The target is a plasmid stabilization protein from Bacillota.

Target sequence: MKYLLRYTPEAARDMMDVWDGVYEASKDYDTADKYVDELRELIADKKQFPFSGVMVKYRGLFTGFYAVRYKKYFAFYRVRGNNIEVVRIIMAKRDFMKILFGDAED

Starting binder sequence: DELFDKAIKALNEAEAAGNTEFAKTLNRAGDLLAAALLDGDDESKQKARDYFQTPDFMKVARKYGLEDAAEKWMREN

Backbone model:
Amino acid sequence: MKYLLRYTPEAARDMMDVWDGVYEASKDYDTADKYVDELRELIADKKQFPFSGVMVKYRGLFTGFYAVRYKKYFAFYRVRGNNIEVVRIIMAKRDFMKILFGDAED
Amino acid sequence: DELFDKAIKALNEAEAAGNTEFAKTLNRAGDLLAAALLDGDDESKQKARDYFQTPDFMKVARKYGLEDAAEKWMREN
């Protein structure tokens, strides 16, 4: 089974924010590059196993989103046909339900 | 919450020390905590509770000071 992977504009910016955060903590370009590369590879593995992510549920009901974790970040994605769409990449502690579904993007 | 933060800190420390076996244990703990948070059903929480009581996890928890946070998490979840 062959799946196509894409990032929304929001997820792409989120990935850049991950890079920036790692760089600010390490002050090292290679460290930030490696971190983001590992995160990208982990997400790309879902092309082979698209339903292996954690099902995101709200009050017991599947929201349509899956998540994969890399260290303190969740990458949220959904599967539509043969497409895997990464919608957001956010720290595990943030209110991800508000970010994914709500007007919280204020 | 407290357990997750401490586990991530311990993971960073294990990776910096080159201790791949402790890092694997901490990553699995992080994955189980993430599942309990995101899915939230009793099965996902039970898998985490079971894992936190294994010898492999307990050894790591003693090493990195996670014992109290893990017990609190299991009590609350």
């Amino acid at each position: 089974m062959k799946y196509l992977l894409r990032y929304t504009p929001e997820a792409a910016r989120d990935m850049m924010d991950v890079w920036d955060g790692v760089y600010e903590a390490s002050k090292d370009y290679d460290t930030a590059d490696k971190y983001v590369d590992e995160l990208r590879e982990l997400i790309a593995d879902k092309k082979q196993f698209p339903f292996s992510g954690v099902m995101v549920k709200y009050r017991g009901l599947f929201t349509g989103f899956y998540a994969v974790r890399y260290k303190k970040y969740f990458a949220f994605y959904r599967v539509r046909g043969n497409n895997i769409e990464v919608v957001r990449i956010i720290m595990a502690k943030r209110d991800f339900m508000k970010i994914l579904f709500g007007d919280a993007e204020d | 919450d407290e357990l997750f933060d401490k586990a991530i800190k311990a993971l960073n420390e294990a990776e910096a020390a080159g201790n791949t076996e402790f890092a694997k244990t901490l990553n699995r703990a992080g994955d189980l905590l993430a599942a309990a948070l995101l899915d939230g059903d009793d099965e996902s929480k039970q898998k985490a509770r079971d894992y936190f009581q294994t010898p492999d996890f307990m050894k790591v928890a003693r090493k990195y000071g996670l014992e109290d946070a893990a017990e609190k998490w299991m009590r609350e979840n």

All structures and outcomes were computed by predicting and comparing interfaces, and none was measured.

## Candidate 1: F4L

The change F4L, in helix 1 of the binder, ranked lower than the starting design. Phe4 had rested against the target's Arg69, Lys72 and Ala92, whereas the leucine variant could not be placed on the target with confidence. An aromatic ring offers a broad face to the long side chains of arginine and lysine, and the smaller leucine may have been unable to replace it. Phe4 was kept.

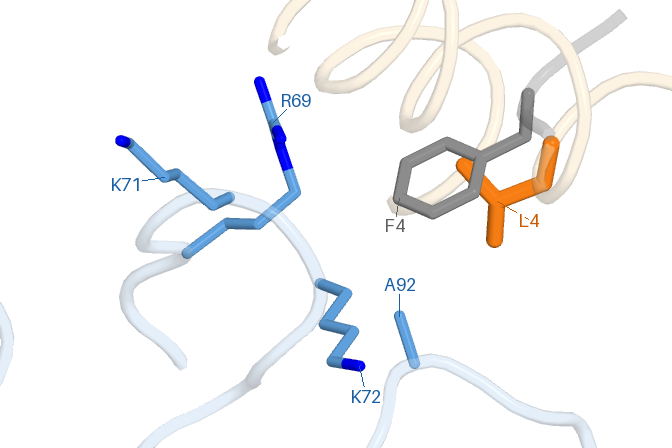
F4L beside the target's Arg69, Lys71, Lys72 and Ala92, with the old side chain in gray, the new one in orange and target residues in blue. The close-ups each come from a single predicted structure, whose polar contacts are dashed; the discussion ignores those that don't recur across predictions.

## Candidate 2: A35M

In the binder's helix 2, A35M was computed to be unfavorable. The methyl group of Ala35 had lain against the target's Val54. Methionine is also nonpolar but far longer, so it may have been hard to accommodate, although no reliable complex emerged in which to check this. Alanine stayed.

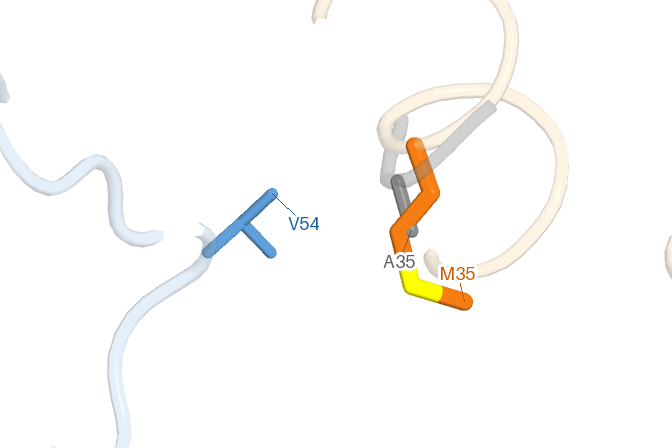
A35M next to Val54 of the target.

## Candidate 3: D39P

D39P, at the end of helix 2, was expected to reduce affinity. The binder's Asp39 had leaned on the target's Lys57 and formed a salt bridge with it; with proline, the binding geometry became uncertain. Proline has no backbone amide hydrogen and restricts the shape of the chain, so it plausibly disturbed this end of the helix. The starting design remained the best design so far.

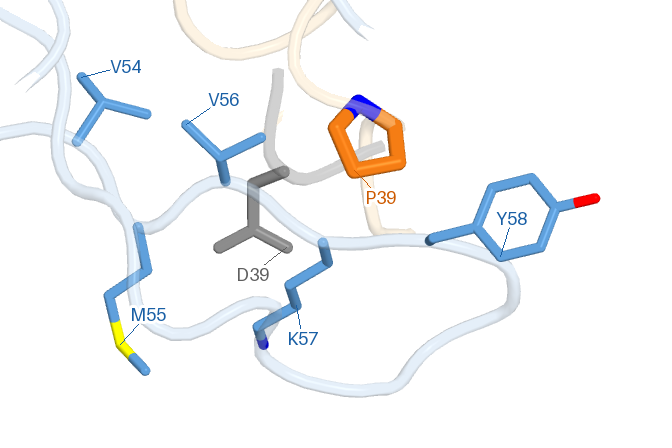
D39P overlaid on the earlier design's pose, with target residues Val54 through Tyr58.

## Candidate 4: I8V

Shortening a helix 1 side chain through I8V gave a candidate that ranked lower. The binder's Ile8 had contacted the target's Lys71 and Lys72, but the prediction for valine was too uncertain to assign contacts. Lysine has a hydrocarbon stem beneath its charged tip, and isoleucine may have reached those stems better than a residue one carbon smaller. The change was dropped.

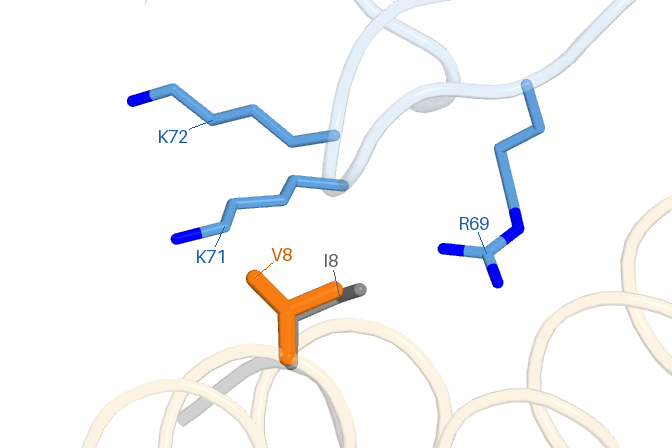
I8V near the target's Arg69, Lys71 and Lys72.

## Candidate 5: N12D

N12D, also in helix 1, was computed to be favorable. Both Asn12 and Asp12 only grazed the target's Lys71, so direct contacts did not explain the gain. Aspartate is nearly the same size as asparagine but is negatively charged, and attraction to the nearby lysine, which needs no close contact, was a reasonable inference. This candidate became the best design so far.

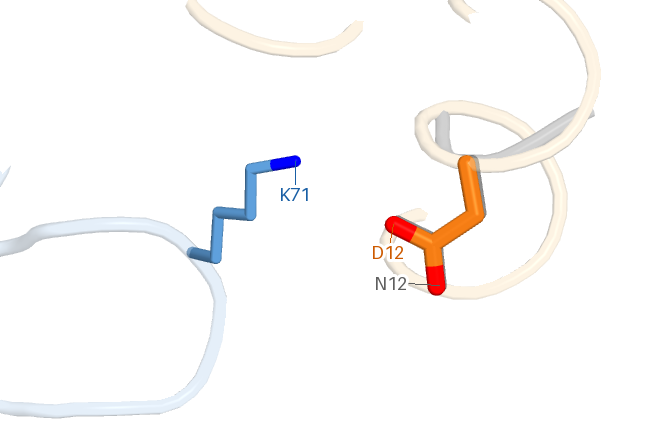
N12D and the target's Lys71.

## Candidate 6: D39S

Added to the design carrying Asp12, D39S ranked higher. At the end of helix 2, Ser39 still lay against the target's Lys57 but gave up the salt bridge that Asp39 had made. The binder's Asp41, in the adjoining loop, now paired with Lys57, and its Leu38 gained a contact with the target's Ala67.

A small, neutral residue may have let the helix end settle more closely while a neighbor supplied the charge. Losing a salt bridge therefore has to be judged together with what forms around it. D39S was carried forward.

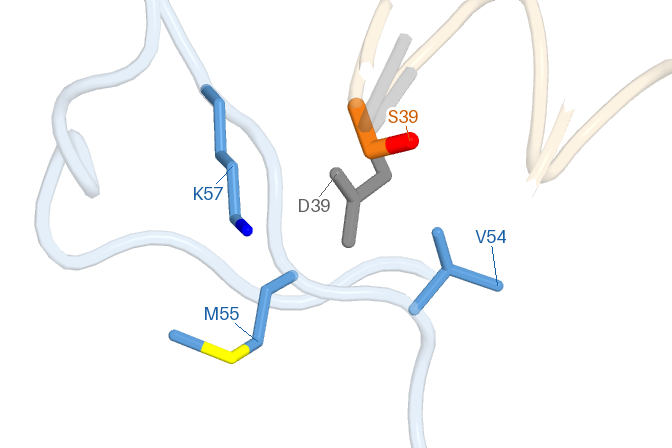
D39S with Val54, Met55 and Lys57 of the target.

## Candidate 7: I8E

A large reduction in affinity was predicted for I8E. In the best design so far, Ile8 of helix 1 sat against the target's Lys71; Glu8 touched Lys72 instead and formed no salt bridge. An acid might seem a natural partner for two lysines, but this result and the one for valine suggested that the position needed a nonpolar side chain of sufficient reach. Ile8 was retained.

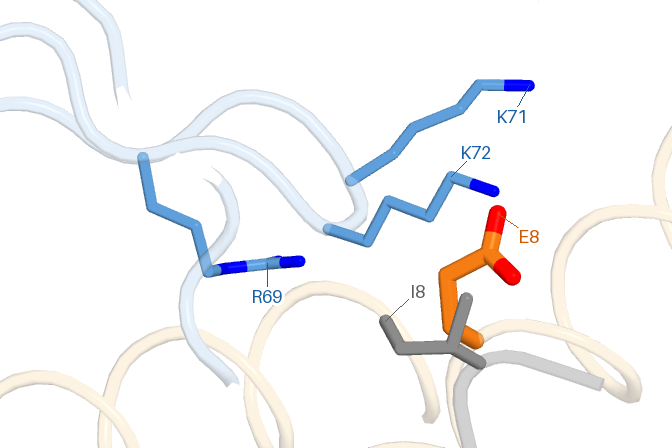
I8E alongside target residues Arg69, Lys71 and Lys72.

## Candidate 8: S39N

S39N ranked lower than the best design so far. Where Ser39 had rested on the target's Lys57, Asn39 made hydrogen bonds to the target backbone at Met55 and Lys57. Its neighbors in helix 2 changed partners too. Leu38 lost its backbone hydrogen bond with Lys57 and its contact with the target's Ala67, while Leu37 left the target's Phe74 for Ala92 and Lys93.

The new hydrogen bonds appeared to come at the price of a less favorable seating of the helix. Serine remained in place.

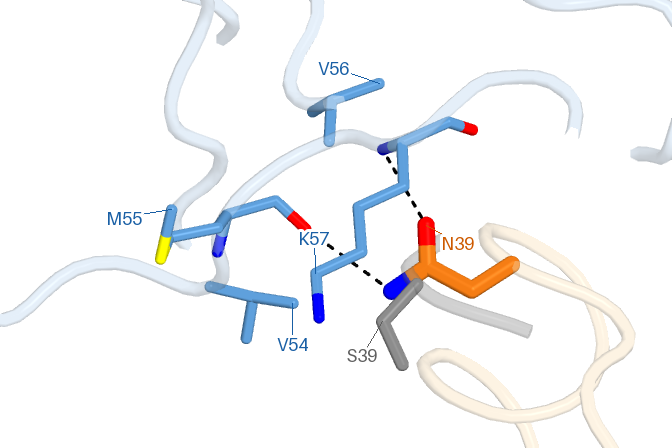
S39N beside the target's Val54, Met55, Val56 and Lys57.

## Candidate 9: F4M

The helix 1 change F4M was computed to be strongly unfavorable. Phe4 had engaged the target's Arg69, Lys72 and Ala92, but Met4 merely brushed Arg69. A new contact between the binder's Ile8 and Lys72 evidently did not compensate. As with leucine, nonpolar character alone seemed insufficient, which pointed to the size and flat shape of the ring. The change was discarded.

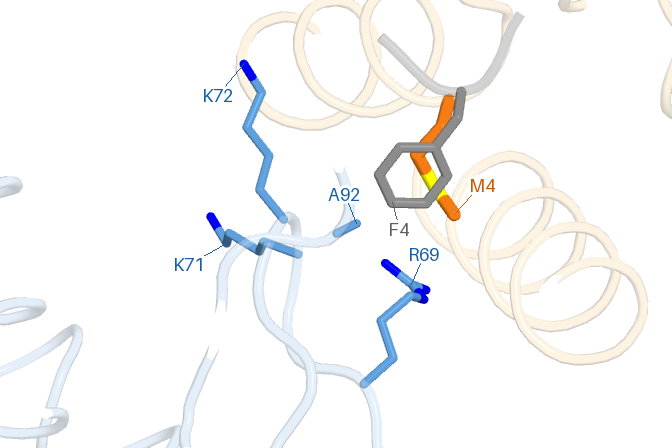
F4M with target residues Arg69, Lys71, Lys72 and Ala92.

## Candidate 10: L37V

With L37V in helix 2, the ranking was essentially unchanged. Leu37 had touched the target's Phe74 and Phe96, and the shorter Val37 reached only Phe74. Elsewhere, the backbone of the binder's Gly30 gained a hydrogen bond to the target's Arg69. Either these differences offset each other or leucine's contact with Phe96 contributed little. The best design so far stayed as it was.

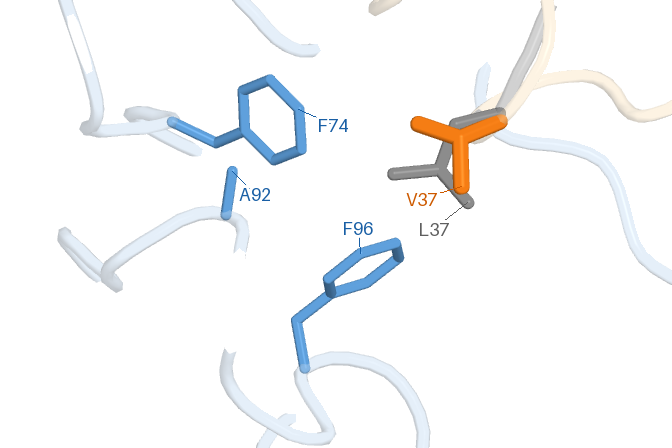
L37V near Phe74, Ala92 and Phe96 of the target.

## Candidate 11: L37K

At the same position, L37K was expected to enhance affinity. Lys37 lost leucine's contact with the target's Phe74, kept the one with Phe96 and added a hydrogen bond to the target backbone at Ala92. Lysine can lay its stem along an aromatic ring while its amino group reaches a carbonyl oxygen, a combination that neither leucine nor valine offers and that probably accounted for the gain. L37K joined N12D and D39S in the best design so far.

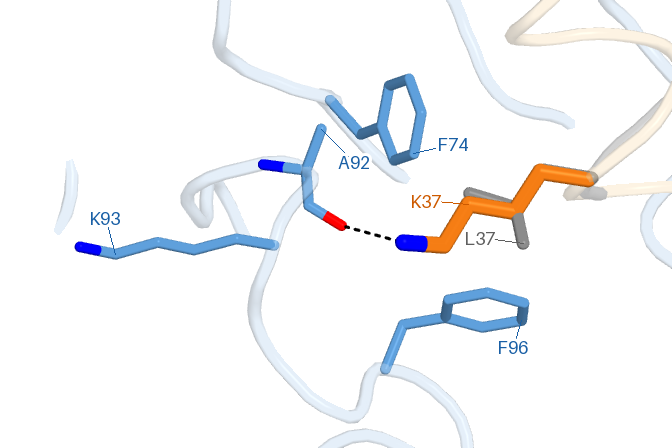
L37K with the target's Phe74, Ala92, Lys93 and Phe96.

## Candidate 12: L33M

L33M was computed to be roughly neutral. Although the position lay in helix 2, neither Leu33 nor Met33 made a consistent contact with the target. An exchange between similarly sized nonpolar residues outside the contact surface presumably left the interface much as it was. It was not adopted.

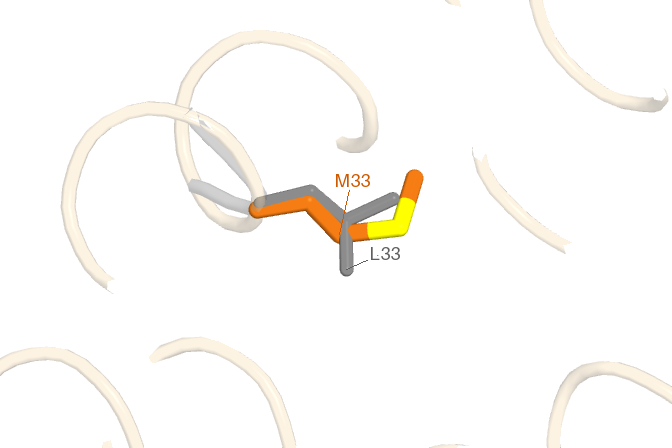
L33M, with no target residue near enough to be drawn.

## Candidate 13: A35M

Applied this time to the design with Asp12, Lys37 and Ser39, A35M again ranked lower. Here the complex could be interpreted, and Met35 contacted the target's Val54 just as Ala35 had, without finding another partner. The contacts alone did not explain the loss, but both results with methionine were consistent with limited room between helix 2 and Val54. Ala35 was kept.

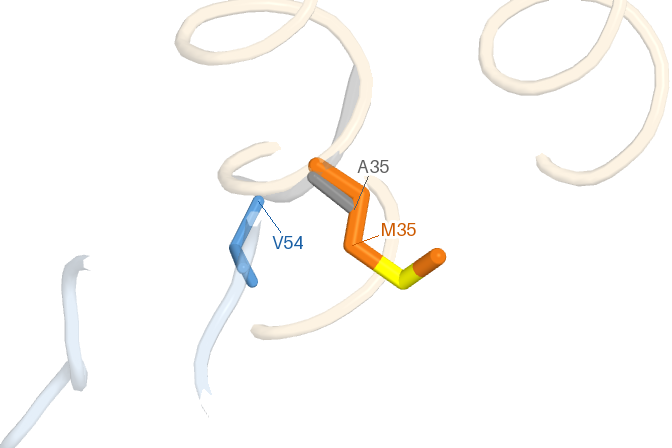
A35M facing the target's Val54.

## Candidate 14: F4V

The candidate carrying F4V ranked far lower. Phe4 had held helix 1 against the target's Arg69, Lys72 and Ala92, and with valine no dependable arrangement of the two proteins was found. Valine is short, branches close to the backbone and is less suited to helices. Since leucine and methionine suit helices well and also ranked lower, loss of the ring was the simplest shared explanation. Phenylalanine stayed.

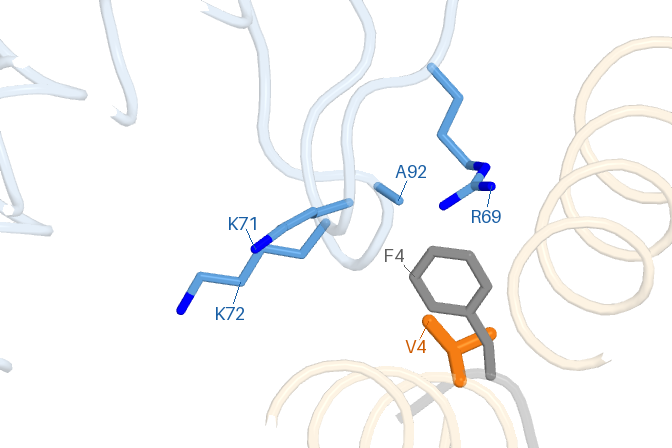
F4V among the target's Arg69, Lys71, Lys72 and Ala92.

## Candidate 15: L38M

Near the end of helix 2, L38M was expected to reduce affinity sharply. Leu38 had nestled among the target's Val54, Ala67, Phe74, Phe76 and Phe96, with a hydrogen bond from its backbone to that of Lys57. Met38 preserved all of these and also reached the target's Val56, so the contacts did not account for the drop. A flexible, unbranched chain may have fitted this hydrophobic patch less well than a compact, branched one. The change was not kept.

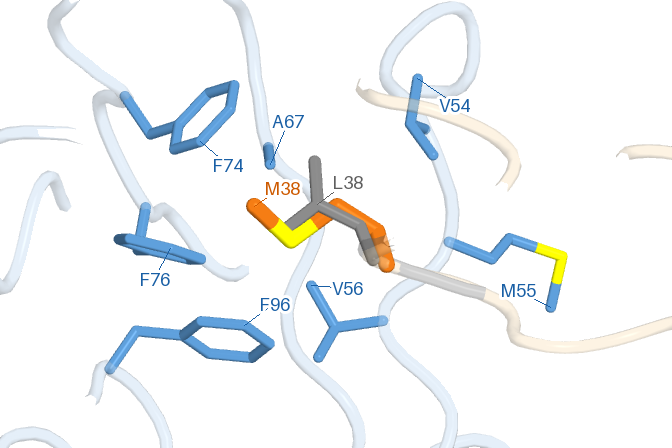
L38M with target residues including Val54, Val56, Ala67, Phe74, Phe76 and Phe96.

## Candidate 16: L38I

L38I ranked about level with the best design so far. Ile38 traded leucine's contact with the target's Phe76 for one with Val56, keeping the other nonpolar partners and the backbone hydrogen bond with Lys57. The binder's Ser39 also gained a hydrogen bond to the target backbone at Met55. Set beside methionine, this suggested that the patch accepted either of these branched shapes. With no clear advantage for isoleucine, Leu38 was retained.

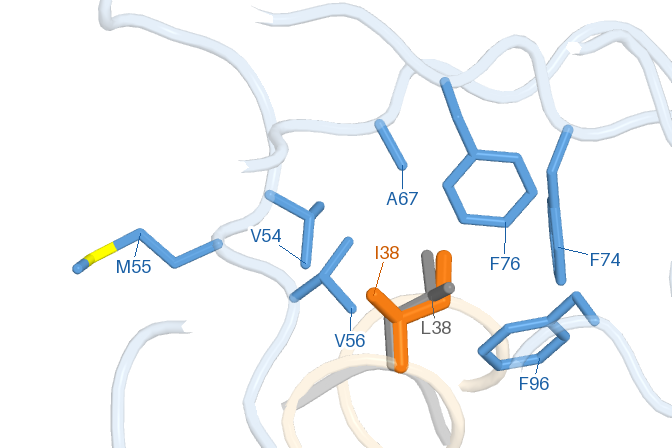
L38I with target residues including Val54, Met55, Val56, Phe74, Phe76 and Phe96.

## The resulting design

The best design overall combined N12D, L37K and D39S. It ranked far higher than the starting design, and its interface was predicted with confidence.

Final binder sequence: DELFDKAIKALDEAEAAGNTEFAKTLNRAGDLLAAAKLSGDDESKQKARDYFQTPDFMKVARKYGLEDAAEKWMREN

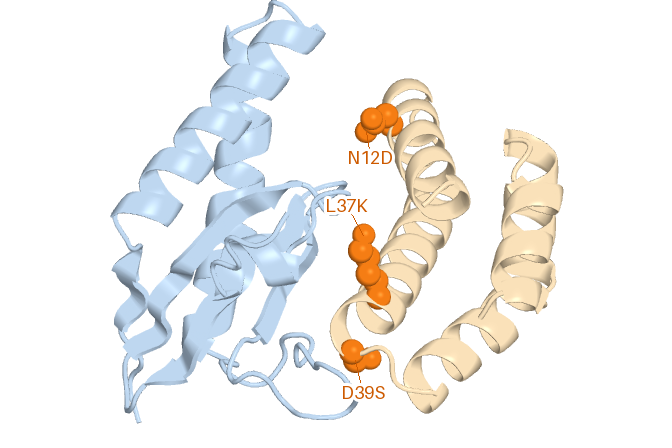
The whole final complex, with the target in pale blue, the binder in pale orange and the side chains changed by N12D, L37K and D39S as orange spheres.

## What the predictions favored

Along helix 1, the predictions favored nonpolar contact with the target's basic side chains, with acids farther along. Position 4 did best with phenylalanine against the target's Arg69, Lys72 and Ala92, and position 8 with isoleucine against Lys71. In the final model, the binder's Asp12 and Glu15 both formed salt bridges with that lysine.

Along helix 2, they favored a branched hydrophobic residue, leucine or isoleucine, at position 38, set into the patch around the target's Phe74 and Phe96 with its backbone bonded to Lys57. Around it, the preferred residues were a small alanine at 35, a lysine at 37 that could reach the target backbone, and a small serine at 39, with the binder's Asp41 pairing with Lys57. The binder's Asn27, Asp31 and Ala34 met the target's Arg69 through hydrogen bonds, a salt bridge and packing, respectively, although their importance was not tested.

The predictions argued against leucine, methionine or valine at position 4, a shorter or acidic residue at 8, methionine at 35 or 38, and proline or asparagine at 39. Overall, they favored preserving the shape of the nonpolar anchors and placing polar partners around them where the anchors were left undisturbed.